Designing an antibody Fv against a CooT family nickel-binding protein

The target is a CooT family nickel-binding protein from Thermoplasmata: MCEFTVYVDGHEDSDIVATSVIKTVVKPDCIVLMNTAGKVVKVPNARITKVDTIMTELILETCEA

The starting Fv, numbered sequentially along each chain, is: VH: QVQLVQSGAEVKKPGSSVKVSCKASGGSLDEFIISWVRQAPGQGLEWMGWINPGGWFKNYAQKFQGRVIITADESSNTAYMELNSLKSEDTAVYYCAKNATEYNPNVVIIPTDLLSIWGQGTMVTVSS VL: DIVLTQTPLSLPVSLGDQASISCRSSQSISESNGFSYVHWYLQKPGQSPKLLIYKTSDRFSGVPDRFSGSGSGTDFTLKISRVEAEDLGVYFCSQDSYTAPSTFGAGTKLELK

Here is the predicted structure of the unmutated complex.
């Protein structure tokens, strides 16, 4: 199972907003993430800037960044 | 204010299926998570699964995987829970409930089992 | 899975008493953001459960301030400072941890002596 680590506005450990992410949905005003336990994280006003399937990382950037 | 109104009580035979409806009013089903929880007579609460009715996410408790189907119909603002291969142990009150949304300006954690609004419950009795 | 053990299972009280209900988890419930997502519900006879306390100590809208929640790690407590007749029923704790599926405690019945 591909489980992603999701970062917002950076790539440091302190920029991690969600781990073990298995589903991602892009909505007009946010990005919604679901982990292996069925827990949901919503990141307002963000877009995906990088998907790395080898490192299993997803990089988001907020509009304010 | 959001309200959840469930379909009426049902009596079922073992081996059959039941489909319980949960109609939302006062808000669009697309904007929140609906969870399903059951309670056998005289017993505690048991989480079954949830759906984000935008059609994007759903999750089932491991105990019910393969027997439960949770769906939503946005045009009727109604969520559904179908439980197949019914057994006498499935006799319970089945509740739908809406999550409470918690907001953080940078990240919003949506607690899928923080259940702020509950339907009235639907008694399903499984007997021969 | 995280098991929540509630004690006592039955708590007989007189009106006006202080009541204390324990919820203990089989493993620590603490998120990286510093919160513990432990919630409390009250189910009055013949009714659906209603949310009382979320995130360990936050009162849901309309919940009287005689209800308070506290705890950390594996030990969580719901207290009622002065029990009223409308507080009678079964209290359930739940946990909503990021790393594990959510679970409910078995309930504590608050009833008159």
């Amino acid at each position: 199972m591909c489980e992603f680590t999701v970062y917002v506005d950076g790539h440091e450990d302190s920029d991690i907003v969600a781990t073990s992410v298995i589903k991602t949905v892009v909505k007009p005003d946010c990005i919604v993430l679901m982990n292996t336990a069925g827990k949901v994280v919503k990141v307002p006003n963000a877009r995906i800037t990088k998907v790395d399937t080898i490192m299993t990382e997803l990089i988001l950037e907020t509009c304010e960044a | 204010q959001v309200q959840l109104v469930q379909s009426g009580a049902e009596v079922k035979k073992p081996g059959s299926s039941v489909k319980v409806s949960c109609k939302a009013s006062g808000g669009s089903l697309d904007e929140f998570i609906i969870s399903w929880v059951r309670q056998a007579p005289g017993q505690g609460l048991e989480w079954m699964g949830w759906i984000n009715p935008g059609g994007w996410f759903k999750n089932y408790a491991q105990k019910f995987q393969g027997r439960v189907i949770i769906t939503a119909d946005e045009s009727s603002n109604t969520a559904y829970m179908e439980l197949n291969s019914l057994k006498s142990e499935d006799t319970a009150v089945y509740y739908c409930a809406k999550n409470a949304t918690e907001y953080n300006p940078n990240v919003v954690i949506i607690p899928t089992d923080l259940l702020s609004i509950w339907g009235q419950g639907t008694m399903v009795t499984v007997s021969s | 899975d995280i098991v929540l053990t509630q004690t006592p299972l039955s708590l007989p009280v007189s009106l006006g008493d202080q009541a204390s209900i324990s919820c203990r988890s089989s493993q620590s419930i603490s998120e990286s953001n510093g919160f513990s997502y432990v919630h409390w519900y009250l189910q009055k006879p013949g009714q659906s459960p209603k949310l009382l306390i979320y995130k360990t100590s936050d009162r849901f809208s309309g919940v009287p301030d005689r209800f308070s929640g506290s705890g950390s790690g594996t030990d969580f407590t719901l207290k009622i400072s002065r029990v009223e007749a409308e507080d009678l029923g079964v209290y359930f704790c739940s946990q909503d941890s990021y790393t594990a599926p959510s679970t409910f405690g078995a309930g504590t019945k608050l009833e008159l002596k």

All structures and binding changes here come from a prediction model, and none is measured.

For round 1, can you tell whether VH V108T and I110L with VL Y98H and S102N give the target a stronger partner than the starting parent? Prediction: no, a weaker one. In the parent, VH I110 shares a backbone hydrogen bond with target V40, VL Y98 grips target T19, N35 and K39, and VL S102 hydrogen-bonds to that lysine. The variant cannot be placed reliably, so no single replacement can be blamed.

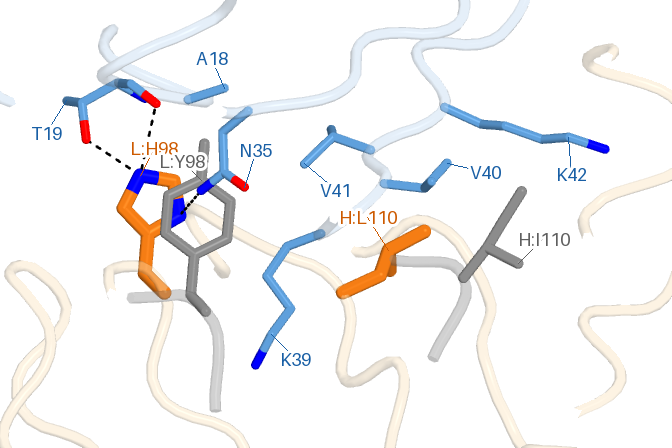
VL Y98H and VH I110L near target T19, N35, K39 and V40, with old side chains gray, new ones orange and target residues blue. The close-ups each come from a single predicted structure, whose polar contacts are dashed; only those that persist from model to model count as bonds in the text.

In round 2, does VH N106R reduce affinity? Prediction: no, it seems steady. The asparagine only grazes target P44, whereas arginine reaches target V8 and forms a salt bridge with D15. These new contacts bring no evident benefit, and the parent stays.

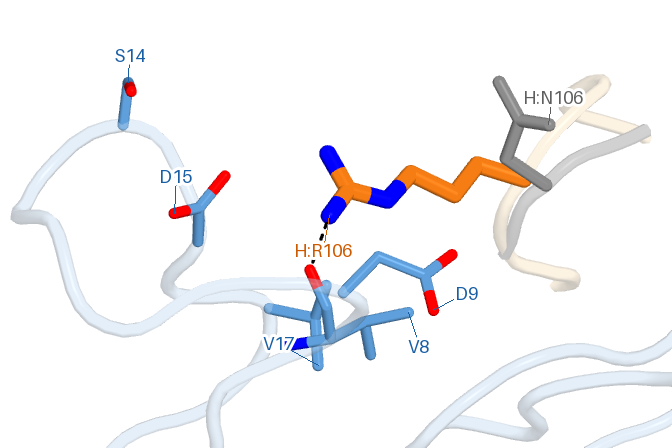
VH N106R near target V8 and D15.

Is round 3, VH W56D with VL A100E, a gain, a loss or neutral? Prediction: neutral. VH 56 trades its packing against target V25 and K27 for a backbone hydrogen bond to K23, while VL 100 keeps its backbone bond to target K39. The tryptophan appears dispensable in this pairing, but neither replacement is kept.

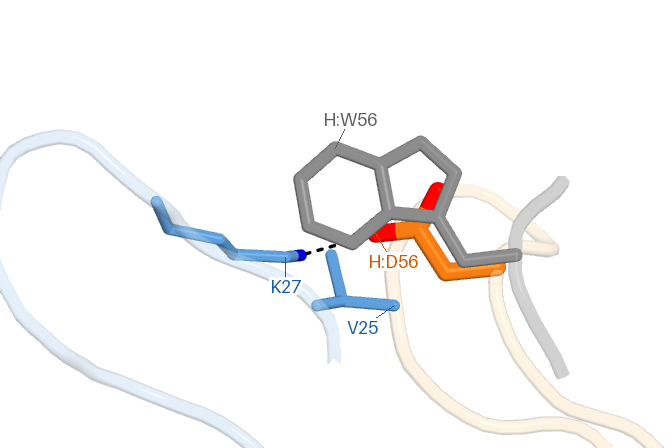
VH W56D beside target V25 and K27.

Which way does round 4, VL D96L with S97G, shift affinity? Prediction: downward. In the parent, both residues hold target K39, D96 by a salt bridge and S97 through its backbone. Leucine cannot pair with a charge and glycine may loosen the loop, though the variant's placement is too uncertain to confirm either explanation.

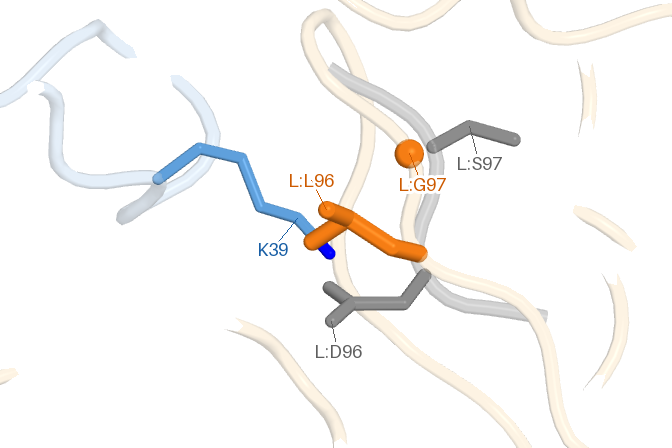
VL D96L and S97G near target K39, with the variant laid onto the earlier design's pose.

In round 5, does VH P111Y make a stronger partner? Prediction: yes, a much stronger one. Proline has no stable contact, but tyrosine lies against target V40 and shares a backbone hydrogen bond with it, a role VH I110 plays in the starting design. Proline lacks a backbone NH, so removing it plausibly lets this loop of CDR-H3 pair better with the target strand. VH G54, F57 and V108 also gain contacts with target K27, V40 and V17, respectively. This variant becomes the parent.

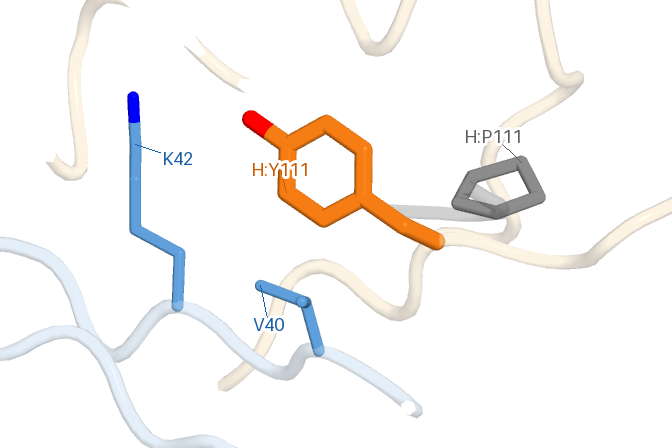
VH P111Y beside target V40 and K42.

In round 6, do VH I110V and Y111F with VL Y98L and A100I reduce affinity? Prediction: yes, it seems to decrease. VH 110 now sits at the fringe with either side chain, and VH F111 and VL I100 preserve their predecessors' contacts. VL L98, however, retains only the backbone bond to target N35, losing the bond to T19 and all its packing. That makes it the likeliest cause, though it is not isolated.

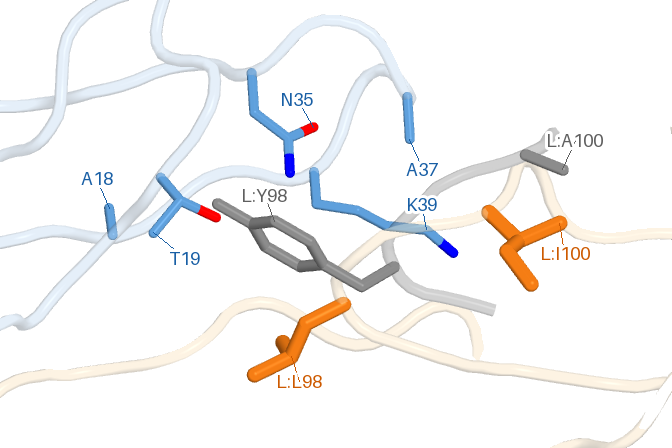
VL Y98L and A100I near target T19, N35, A37 and K39.

How would you label round 7, VH D30S with VL G34F: gain, loss or neutral? Prediction: gain. VH 30 has no persistent contact before or after. In CDR-L1, phenylalanine covers target V17, A18 and T19, a loop the glycine leaves free, and VH F57 also picks up target T24. Burying that largely nonpolar patch probably helps, and both replacements enter the parent.

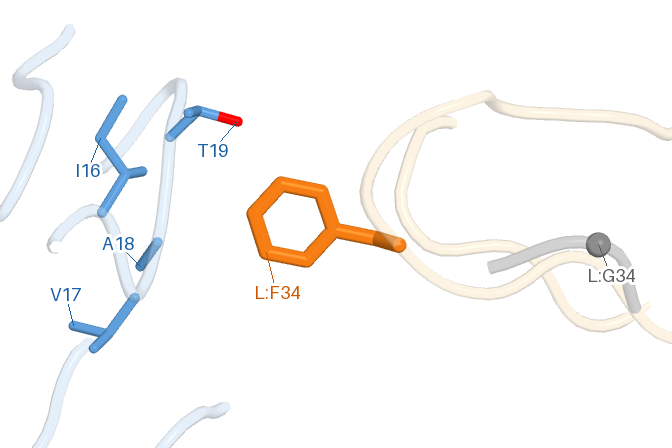
VL G34F near target V17, A18 and T19, with the old binder laid onto the new pose.

Where does round 8, VL S97N, move affinity? Prediction: in neither direction. Both residues reach target K39 through the backbone, which may explain why the side chain matters little here. Serine stays.

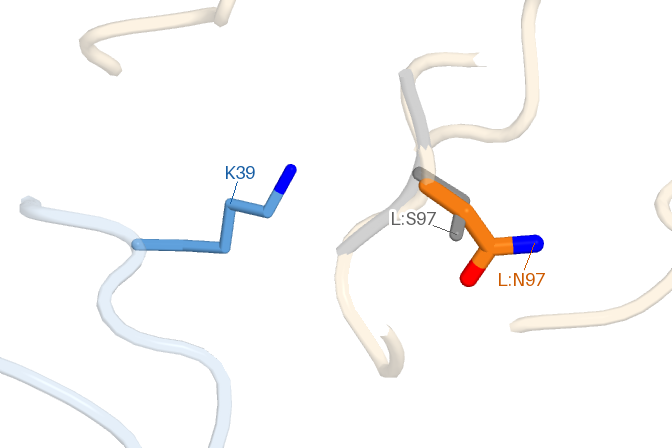
VL S97N beside target K39.

Could you say whether round 9, VL Y98Q, offers the target a stronger partner? Prediction: no, a far weaker one. Glutamine keeps the backbone bond to target N35 but loses the hydrogen bond to the T19 backbone and the packing on T19, N35 and K39. The VL A100 bond to target K39 and the VH F57 contact with target V40 disappear too. This lone replacement suggests that tyrosine's broad ring and hydroxyl support the surrounding interface.

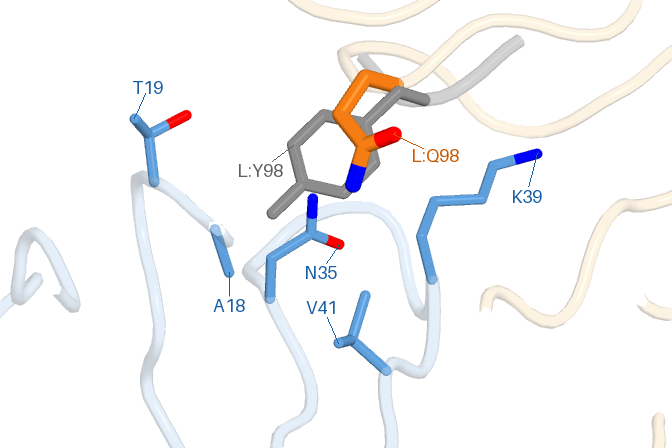
VL Y98Q among target T19, N35 and K39.

Does round 10, VH I33L, lower affinity? Prediction: no, it appears to hold steady. Either aliphatic side chain rests on target V40, so the branching seems unimportant. The parent keeps isoleucine.

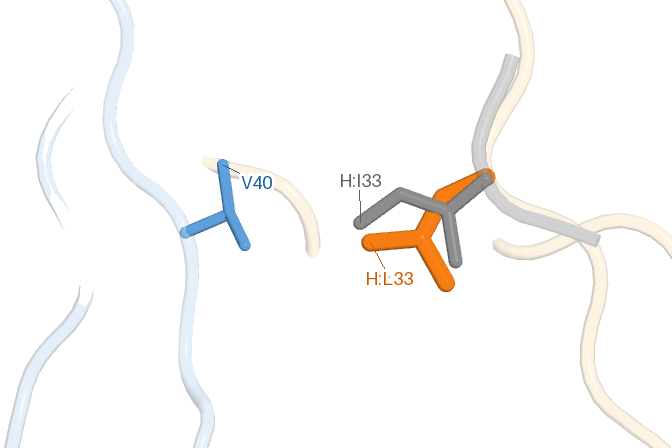
VH I33L beside target V40.

Is round 11, VH G55I, Y111N and D113N with VL F34M, a gain, a loss or neutral? Prediction: a large loss. VH I55 adds contacts with target K23, V25, V32 and M34, and VH N111 still holds target V40. But VH N113 gives up the salt bridge to target K39, VL M34 only skims the loop that phenylalanine covers, and VH I33 and F57 shed contacts. The lost charge pair and lost packing may both contribute.

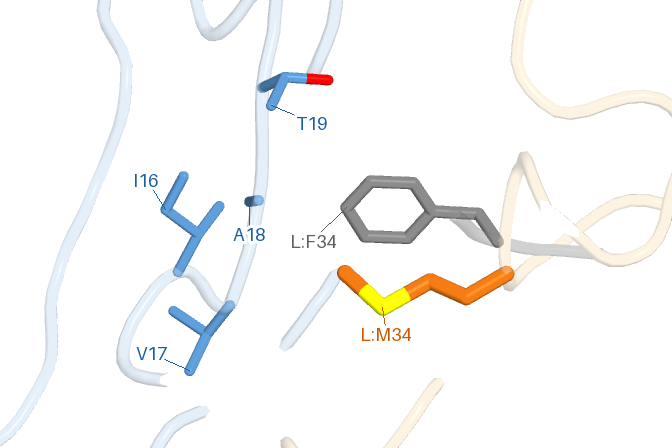
VL F34M near target I16, V17, A18 and T19.

In which direction does round 12, VH V108I and I109V with VL N33R and F35Y, shift affinity? Prediction: upward. The VH pair keeps target V17 and K42 but relinquishes V41, V43 and P44, while VL 35 remains marginal. VL R33, unlike the asparagine, engages the target, forming a salt bridge with the helical D13, hydrogen-bonding to its backbone and leaning on I16. Arginine is a plausible source of the gain, though the four arrive together. All pass into the parent.

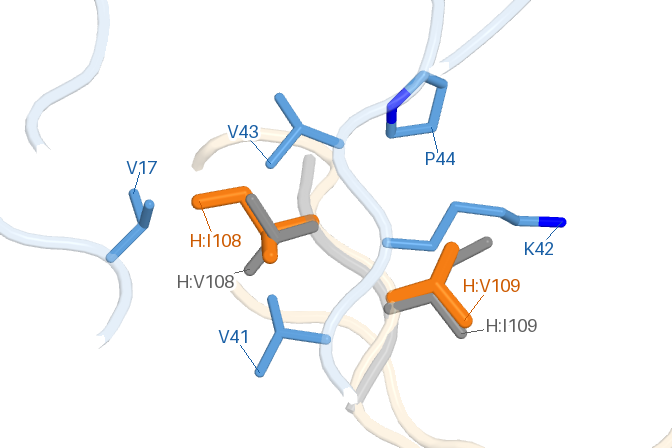
VH V108I and I109V near target V17, V41, K42, V43 and P44.

In round 13, do VH W56G, K58D and V109I with VL S97F make a stronger partner? Prediction: no, a much weaker one. VH G56 abandons target V25 and K27, VH D58 adds little, and VL F97 keeps its backbone bond to target K39. CDR-H3 seems to slip, as the backbone bond to target K42 passes from VH 109 to I108, which leaves target V17. VH E31 also loses its salt bridge to target K42. Earlier parents hold K42 with isoleucine at VH 109, so that residue alone is an unconvincing explanation.

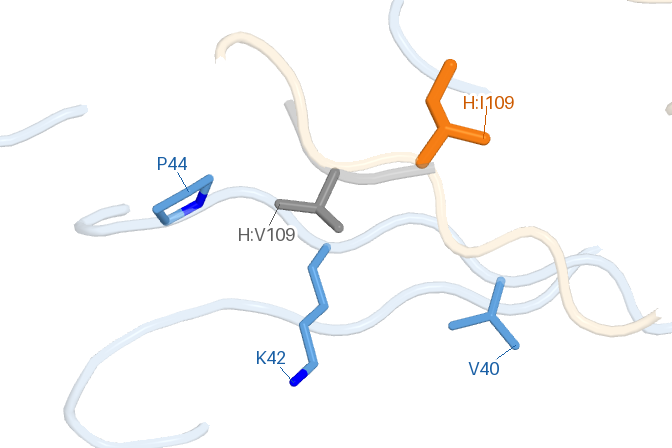
VH V109I near target V40, K42 and P44.

Does round 14, VH W50L with V109E, reduce affinity? Prediction: yes, it seems to fall. VH E109 keeps its hold on target K42, adding a salt bridge there and contact with P44. Yet leucine at VH 50 only brushes target G38, where tryptophan spans M34, G38 and V40. Uncovering that hydrophobic surface may cost more than the charge pair returns.

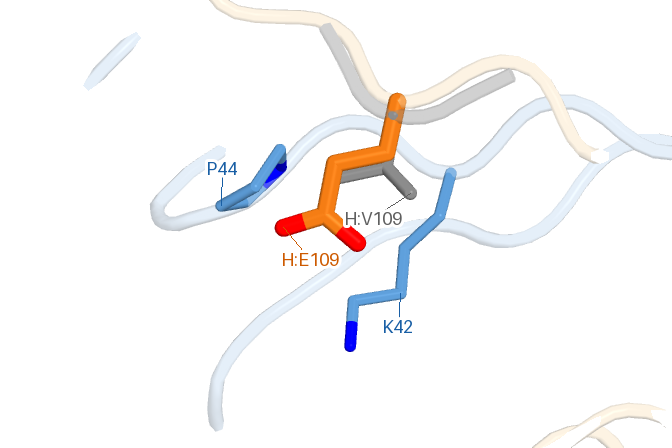
VH V109E beside target K42 and P44.

Would you call round 15, VL R33T, a gain, a loss or neutral? Prediction: loss. Threonine, short and uncharged, keeps none of arginine's contacts with target D13 and I16. This single replacement supports the idea that arginine contributes to the gain in round 12.

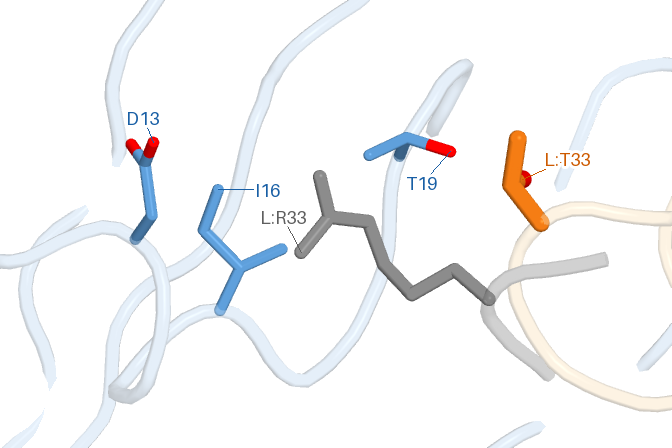
VL R33T near target D13, I16 and T19.

The best design is the round 12 parent, predicted to bind far better than the start, with a confidently modelled interface. It carries VH D30S, V108I, I109V and P111Y, and VL N33R, G34F and F35Y: VH: QVQLVQSGAEVKKPGSSVKVSCKASGGSLSEFIISWVRQAPGQGLEWMGWINPGGWFKNYAQKFQGRVIITADESSNTAYMELNSLKSEDTAVYYCAKNATEYNPNVIVIYTDLLSIWGQGTMVTVSS VL: DIVLTQTPLSLPVSLGDQASISCRSSQSISESRFYSYVHWYLQKPGQSPKLLIYKTSDRFSGVPDRFSGSGSGTDFTLKISRVEAEDLGVYFCSQDSYTAPSTFGAGTKLELK

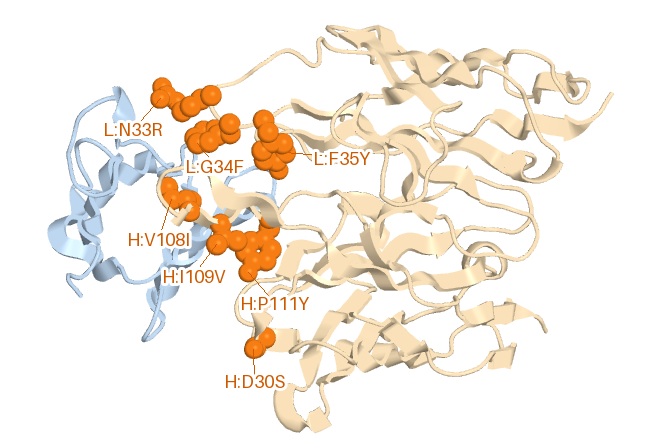
The whole final complex, with the target pale blue, the binder pale orange and side chains that differ from the start as orange spheres.

So what does this target want? The predictions favor backbone pairing with target V40 and K42 through VH Y111 and V109, and acidic partners for its lysines: VH D113 and VL D96 for K39, and VH E31 for K42. They favor large aromatics at VH W50 and F57 over the strands around target M34, an aliphatic residue at VH 33, and VL F34 over the target's V17 to T19 loop. The clearest side-chain preferences are tyrosine at VL 98 and a long, positive arginine at VL 33 to reach target D13. They argue against proline at VH 111 and, less directly, against neutralizing the acids around target K39 or giving up aromatic packing for contacts elsewhere.